# Side-chain changes in a minibinder against a bacterial CBS domain-containing protein

Target, a bacterial CBS domain-containing protein: MKVKDIMVKEVATLDVNDELSLANDIMRLGRIRHLPVVDGSKLVGIVSERDLFRSSLAQALGYGTKATRDLMKSIRIKDIMVGEVITVSSEMHLARAVQLMLEKKIGCLPVVEDDQLVGLVTETDVLLQYCKDLGACLK

Starting binder, 75 residues: QLRFFRQPGGDYYVASQDFDTEAESDAWLENNRAEIEANNATLTDREVYRNPPSPDPDDAIYFLLFERRKGAQSQ

Co-folded model of the target and the binder:
Amino acid sequence: MKVKDIMVKEVATLDVNDELSLANDIMRLGRIRHLPVVDGSKLVGIVSERDLFRSSLAQALGYGTKATRDLMKSIRIKDIMVGEVITVSSEMHLARAVQLMLEKKIGCLPVVEDDQLVGLVTETDVLLQYCKDLGACLK
Amino acid sequence: QLRFFRQPGGDYYVASQDFDTEAESDAWLENNRAEIEANNATLTDREVYRNPPSPDPDDAIYFLLFERRKGAQSQ
Repeated sequence: MKVKDIMVKEVATLDVNDELSLANDIMRLGRIRHLPVVDGSKLVGIVSERDLFRSSLAQALGYGTKATRDLMKSIRIKDIMVGEVITVSSEMHLARAVQLMLEKKIGCLPVVEDDQLVGLVTETDVLLQYCKDLGACLK
Repeated sequence: QLRFFRQPGGDYYVASQDFDTEAESDAWLENNRAEIEANNATLTDREVYRNPPSPDPDDAIYFLLFERRKGAQSQ
């Protein structure tokens, strides 16, 4: 089984110049925990739900809802994203990708072919496939 | 300015437009029917968001939640 066999192919992304408020909206309303960041078609970073939570400086400053929103609109994704992104190819064996997740303690691997983002593999995707192989998730 | 996202495990895109008051969201719906129809979008929910929790009813953000079926504009 290879990465391409389980990867999500339609990936929600952010642009480097997007506002932090958009990332928060996508993650909360779309129930998405990881968003690759692109500059044009090139993968340049990633933002996770944990990164947004850790950057809750507005709460520490006692900001209300609207003031927190305004602050998040003033912050650009390029300023808070993780720029060194570990990626995999679609042809990589899934077991190797899982080892990489465990070794690097990361829950999300963007899938890149010819410098283009072509998919995403998460711990949830791996766990769902494992459940399918055991026949446990078919209830 | 609708932004659509793929919902995990679904074929629908979720879009949101945020507002400072409920009245603004109502006015936006009335004034933007053509854009909503052009995107094949359906209003599915409204959300009132407060963070941190606040006793002030005016310190809230209002969201309109839409669905758009994948590939609907290509039909």

The site centred on two helical stretches of the target. One carried hydrophobic Leu22, Ile26 and Leu29 beside charged Asp25 and Arg28, and the other carried Thr65 and basic Lys66, Arg69 and Lys73. The binder covered them with three strands and adjoining loops, and also reached target Glu10 in a nearby loop. All structures and effects on binding were computed, not measured.

## Arg50Gln

Judged against the starting design, the initial running best, Arg50Gln conferred essentially no change in predicted binding. Both arginine and glutamine at this loop position only grazed target Thr65. Binder Asp59 lost a backbone hydrogen bond to that threonine at no evident cost. The change was not kept.

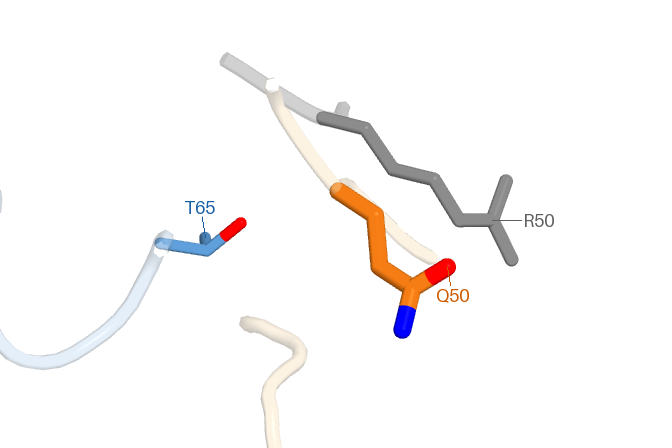
Arg50Gln near target Thr65, with the old side chain in gray, the new one in orange and the target in blue. Only one of the repeated predictions is pictured each time, with dashes for its possible hydrogen bonds; the text counts only contacts that most of the models share.

## Asp18Tyr

With Asp18Tyr in the binder, the complex was predicted to be less stable. The aspartate, on strand 1, had formed salt bridges with target Arg69 and Lys73 despite lying near the like-charged target Asp25. The tyrosine candidate could not be placed reliably and was dropped. Attraction to the basic pair probably mattered more than relief from the repulsion.

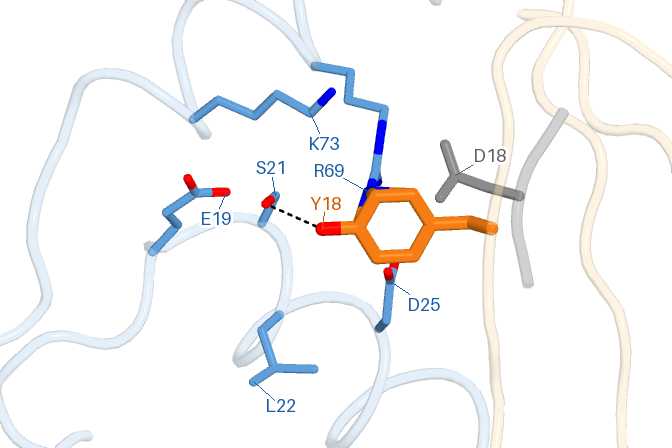
Asp18Tyr with target Glu19, Ser21, Leu22, Asp25, Arg69 and Lys73.

## Ile61Arg

The computed binding outcome for Ile61Arg, relative to the running best, was a loss. Isoleucine on strand 3 had rested against target Thr65 and Arg69, whereas the arginine candidate had no dependable binding geometry. A long cation was plausibly a poor replacement for a compact hydrophobic group beside a target arginine, and isoleucine stayed.

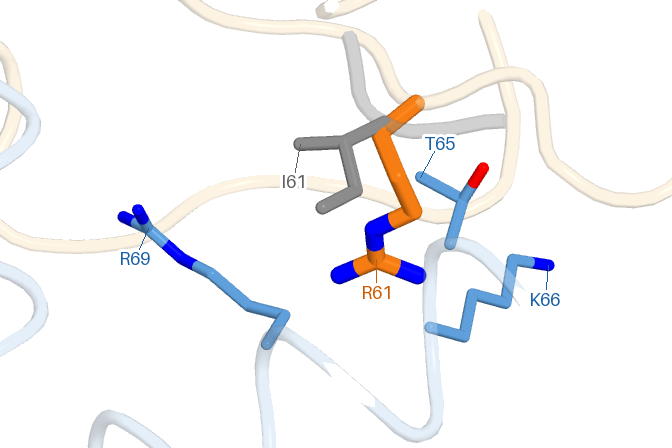
Ile61Arg laid onto the earlier design's pose, with target Thr65, Lys66 and Arg69.

## Ala60Leu

The Ala60Leu candidate was set against the running best, and its predicted binding was inferior. This loop alanine had made only marginal contact with target Thr65 and Lys66, and the placement with leucine was uncertain. The contacts did not explain the loss, and alanine was retained.

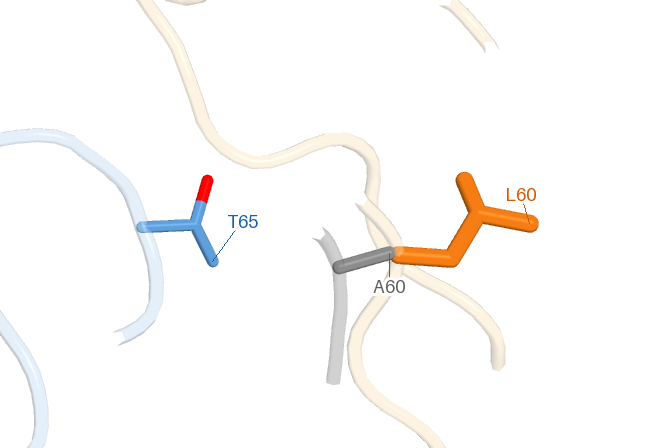
Ala60Leu laid onto the earlier design's pose, with target Thr65.

## Arg3Val

Arg3Val was predicted to impair binding. The loop arginine had only brushed target Asp18 and Leu22, and the valine candidate gave no trustworthy arrangement. Longer-range attraction to the target aspartate may have been lost, although such light contact was thin evidence. Arginine stayed.

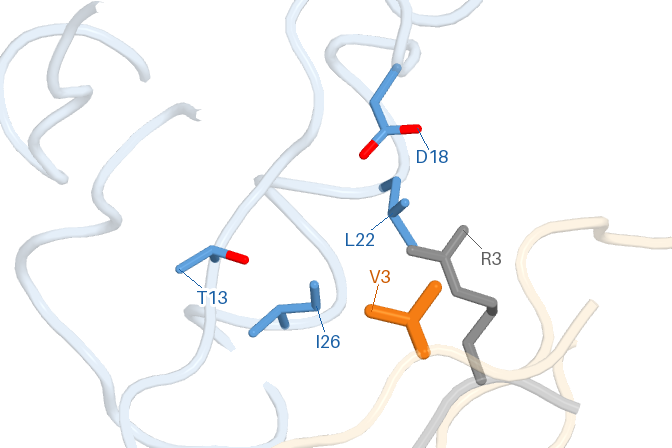
Arg3Val with target Thr13, Asp18, Leu22 and Ile26.

## Phe5Leu

Against the running best, Phe5Leu lost on predicted affinity. The loop phenylalanine had lain against target Ile26, while the contacts of leucine could not be established. Hydrophobic character alone seemed insufficient, perhaps because the ring offered more reach and surface. The change was discarded.

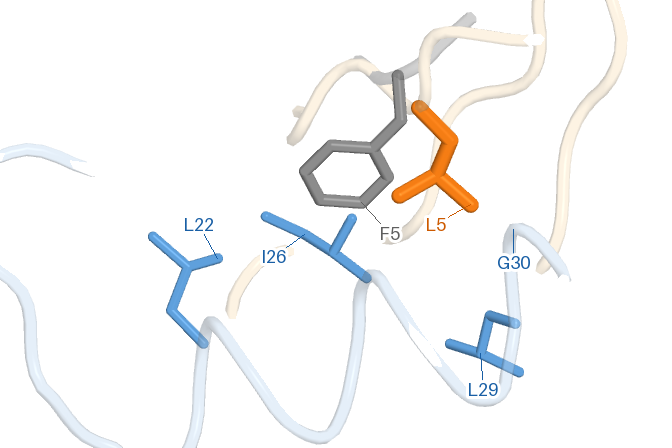
Phe5Leu laid onto the earlier design's pose, with target Leu22, Ile26, Leu29 and Gly30.

## Asn51Pro

Compared with the running best, Asn51Pro conferred diminished predicted binding. The backbone of this loop asparagine had hydrogen-bonded to target Thr65, and the proline candidate lacked a well-defined pose. Proline restricts the backbone and has no amide hydrogen, so it may have disrupted the geometry of that bond. Asparagine was retained.

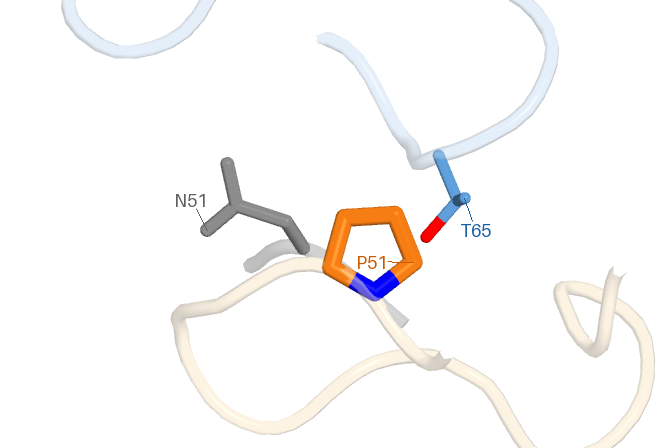
Asn51Pro laid onto the earlier design's pose, with target Thr65.

## Glu47Arg/Arg50Lys

When the binder acquired Glu47Arg/Arg50Lys, the modelled complex was less stable. Glu47 on strand 2 had only skimmed target Leu29, as Arg50 had target Thr65, and the new contacts were unresolved. Charge reversal near target Arg28 was a possible cause, but neither change was tested alone. Both were dropped.

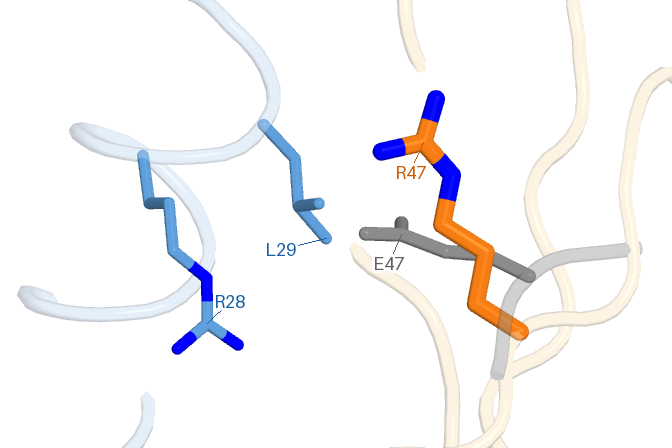
Glu47Arg with target Arg28 and Leu29.

## Val14Phe

For Val14Phe, the predicted binding outcome relative to the running best was a gain. Valine on strand 1 had made no consistent contact, whereas phenylalanine packed against target Leu22, Asp25, Ile26 and Leu29. The ring apparently reached a largely hydrophobic helix face that valine was too short to cover. Binder Asp20 also gained a salt bridge with target Arg69, and binder Tyr49 a hydrogen bond to target Gln59. This candidate became the running best.

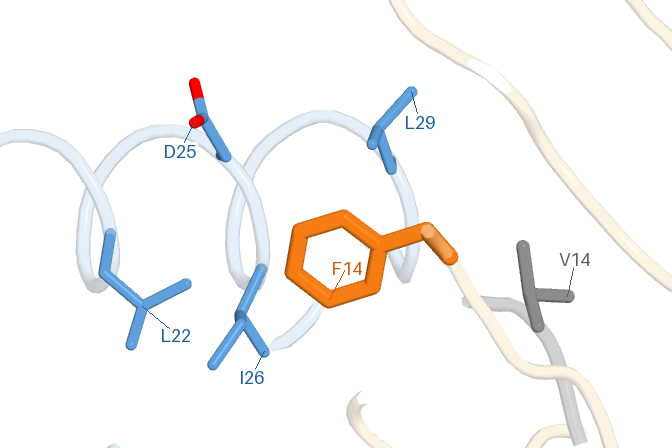
Val14Phe with target Leu22, Asp25, Ile26 and Leu29, the old binder laid onto the new pose.

## Phe14Asp

Set against the new running best, Phe14Asp was far inferior in predicted binding. The ring's packing along the target helix gave way to a complex with no reliable geometry. Aspartate would bring a charge against nonpolar side chains and close to target Asp25, probably adding desolvation and repulsion costs to the lost packing. Phenylalanine stayed.

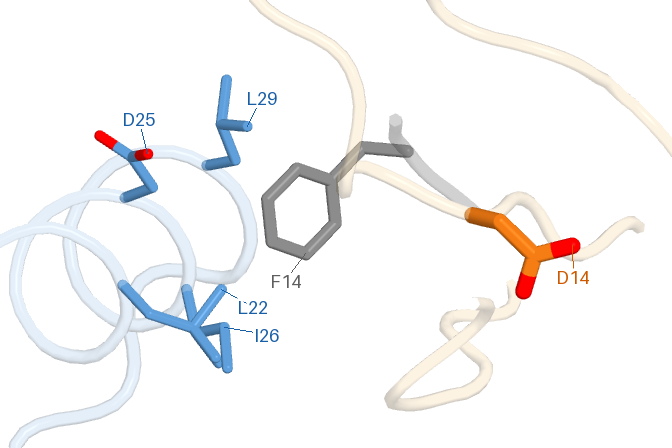
Phe14Asp with target Leu22, Asp25, Ile26 and Leu29.

## Phe14Leu

Phe14Leu was computed to weaken binding. Like valine, leucine made no persistent contact with the helix face that phenylalanine had covered. Binder Phe63 gained packing against target Arg69, but binder Asp20 lost its salt bridge to that residue. The position appeared to need a large, flat side chain as well as a nonpolar one, and the change was rejected.

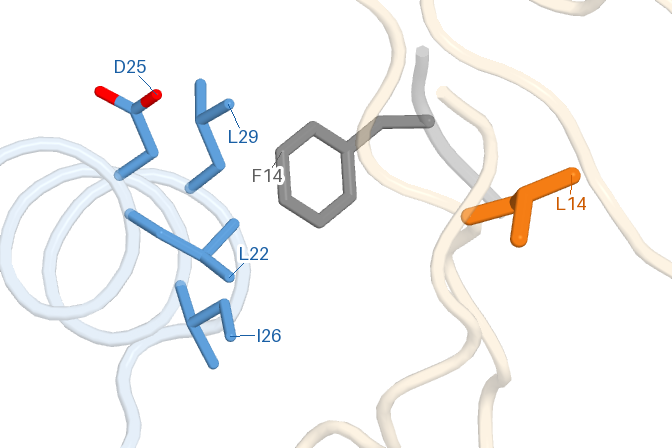
Phe14Leu with target Leu22, Asp25, Ile26 and Leu29.

## Asn51Pro in the Val14Phe background

Against the running best, now carrying Phe14, Asn51Pro lost heavily on predicted affinity. Here the asparagine had packed against target Gln59, Gly64 and Thr65 and hydrogen-bonded to Thr68, in addition to its backbone bond to Thr65. The proline candidate again could not be positioned with confidence and was dropped. The larger penalty may have reflected the more extensive contacts at stake.

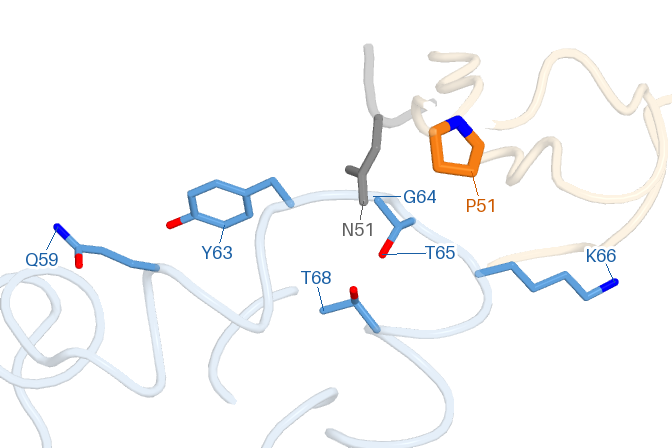
Asn51Pro with target Gln59, Tyr63, Gly64, Thr65, Lys66 and Thr68.

## Tyr49Phe

Judged against the running best, Tyr49Phe conferred greatly diminished predicted binding. The strand 2 tyrosine had hydrogen-bonded to target Gln59 and leaned on Thr65, and no credible pose emerged with phenylalanine. Because only the hydroxyl was removed, the result suggested that these polar surroundings suited a ring bearing a polar group. The change was not kept.

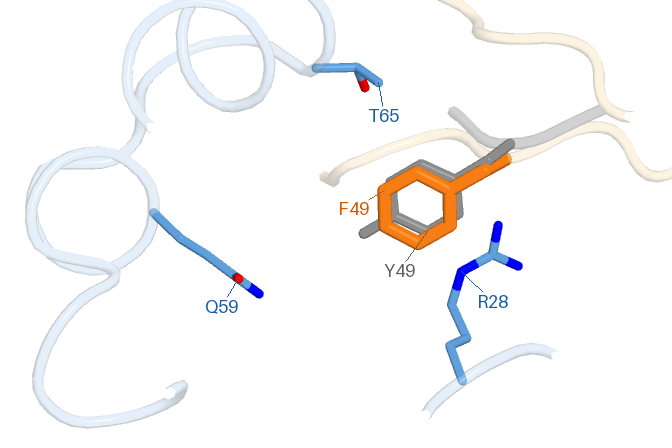
Tyr49Phe with target Arg28, Gln59 and Thr65.

## Asp18Trp

With Asp18Trp in the binder, the complex was expected to be far less stable. Tryptophan could not supply the aspartate's salt bridges to target Arg69 and Lys73, and its own contacts were undetermined. As with tyrosine, lost charge, added bulk or both could have been responsible. Aspartate was retained.

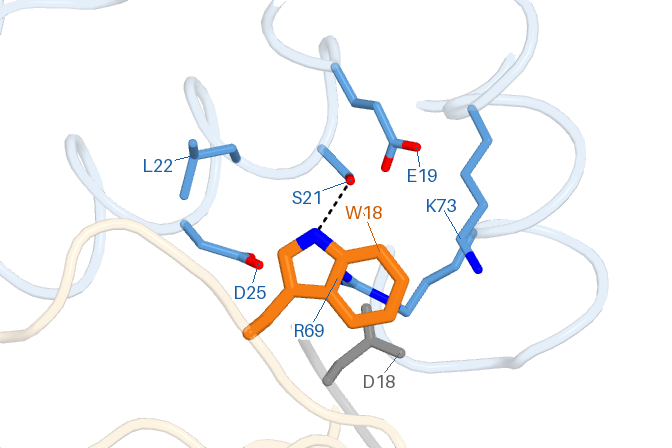
Asp18Trp with target Glu19, Ser21, Leu22, Asp25, Arg69 and Lys73.

## Tyr49Trp/Phe63Tyr

The computed binding outcome for Tyr49Trp/Phe63Tyr was a large gain over the running best. On strand 3, binder Tyr63 preserved phenylalanine's packing against target Asp25 and Leu29 and added hydrogen bonds to Asp25 and Arg28. Binder Trp49 packed against target Arg28, giving up tyrosine's contacts with Gln59 and Thr65. Elsewhere, binder Phe5 gained packing with target Leu14 and Leu35, binder Arg6 formed a salt bridge with target Asp125, and binder Asn51 ceased to pack against target Gln59 and Thr65.

The new hydroxyl plausibly satisfied charged groups bordering the hydrophobic patch, while the indole offered arginine a broad face and retained some polarity. The Gln59 bond was evidently dispensable in this combination. Neither change could be credited separately, and both were carried forward.

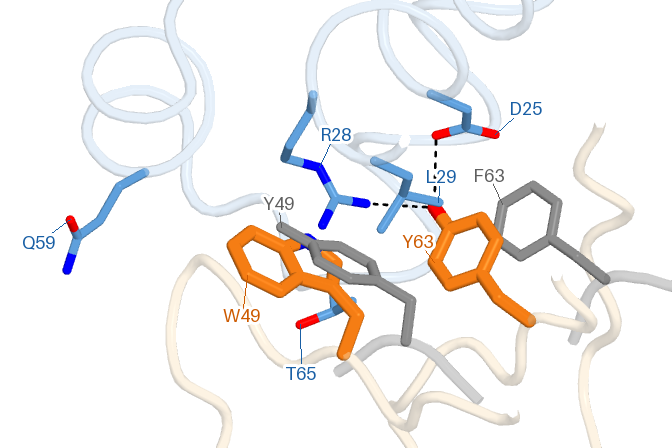
Tyr49Trp/Phe63Tyr with target Asp25, Arg28, Leu29, Gln59 and Thr65.

## Glu47Gln

When Glu47Gln was set against the running best, its predicted binding was practically indistinguishable. Both side chains made only glancing contact with target Leu29, and binder Asn51 lost a hydrogen bond to target Ser55. The negative charge appeared unnecessary, but its removal offered no advantage, so glutamate stayed.

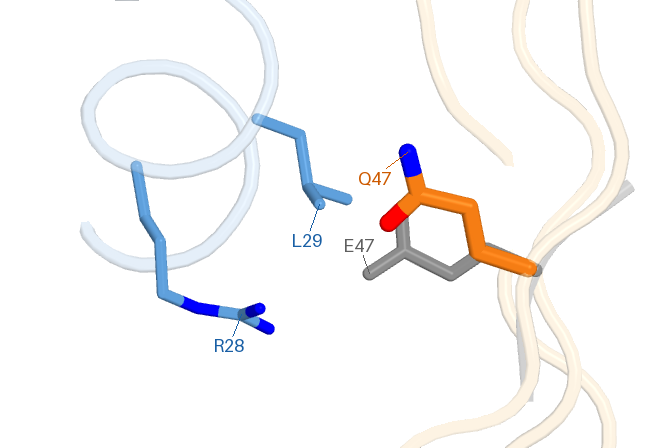
Glu47Gln with target Arg28 and Leu29.

## Arg6Pro

Arg6Pro was predicted to improve binding. The loop arginine had contacted target Val8 and paired with Asp125, whereas proline lay against target Glu10, Val11 and Ala12. Binder Phe5 lost its packing with target Leu14 and Leu35, and binder Tyr13 lost a hydrogen bond to the backbone of target Glu10. A close fit to the target loop, perhaps with a stiffer binder backbone, seemed to outweigh these losses. The change was kept.

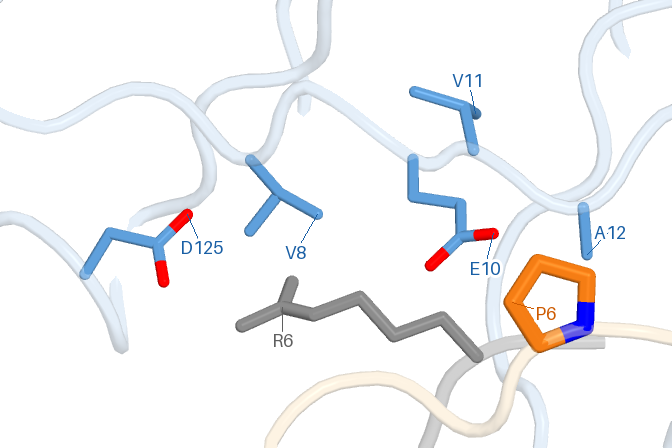
Arg6Pro with target Val8, Glu10, Val11, Ala12 and Asp125.

## Arg6Pro/Val14Phe/Tyr49Trp/Phe63Tyr

The best design overall combined these four changes. It was predicted to bind far better than the starting design, and its interface was modelled with confidence.

Final binder: QLRFFPQPGGDYYFASQDFDTEAESDAWLENNRAEIEANNATLTDREVWRNPPSPDPDDAIYYLLFERRKGAQSQ

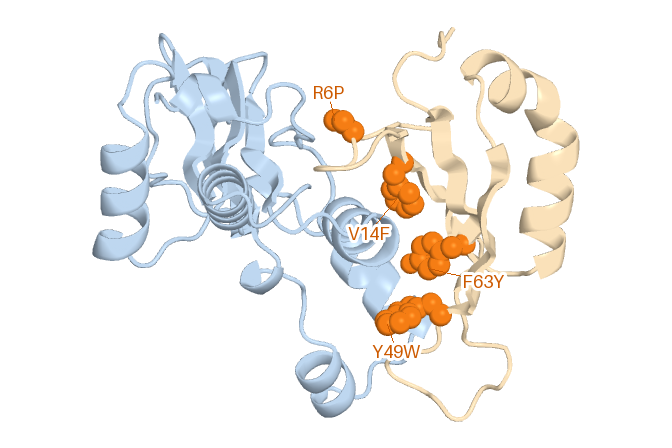
The final complex, with the target in pale blue, the binder in pale orange and side chains differing from the start as orange spheres.

Over the target helix spanning Leu22 to Leu29, the predictions favored aromatic binder residues. Phenylalanine at positions 5 and 14 covered the hydrophobic face, while Trp49 and Tyr63, favored as a pair, engaged its charged edge at target Asp25 and Arg28. At the basic helix, they favored binder Asp18 opposite target Arg69 and Lys73, hydrophobic Ile61 against target Thr65 and Arg69, and Asn51 with its backbone bonded to target Thr65. Against the target loop from Glu10 to Ala12, they favored proline at binder position 6.

The predictions argued against smaller or charged residues at binder position 14, leucine at 5 or 60, aromatics at 18, phenylalanine at 49, proline at 51, arginine at 61 and the Glu47Arg/Arg50Lys pair. Glutamine was tolerated at 47 or 50, but light contact did not guarantee freedom to substitute: binder Arg3, initially peripheral, was preferred to valine and formed a salt bridge with target Asp18 in the final model.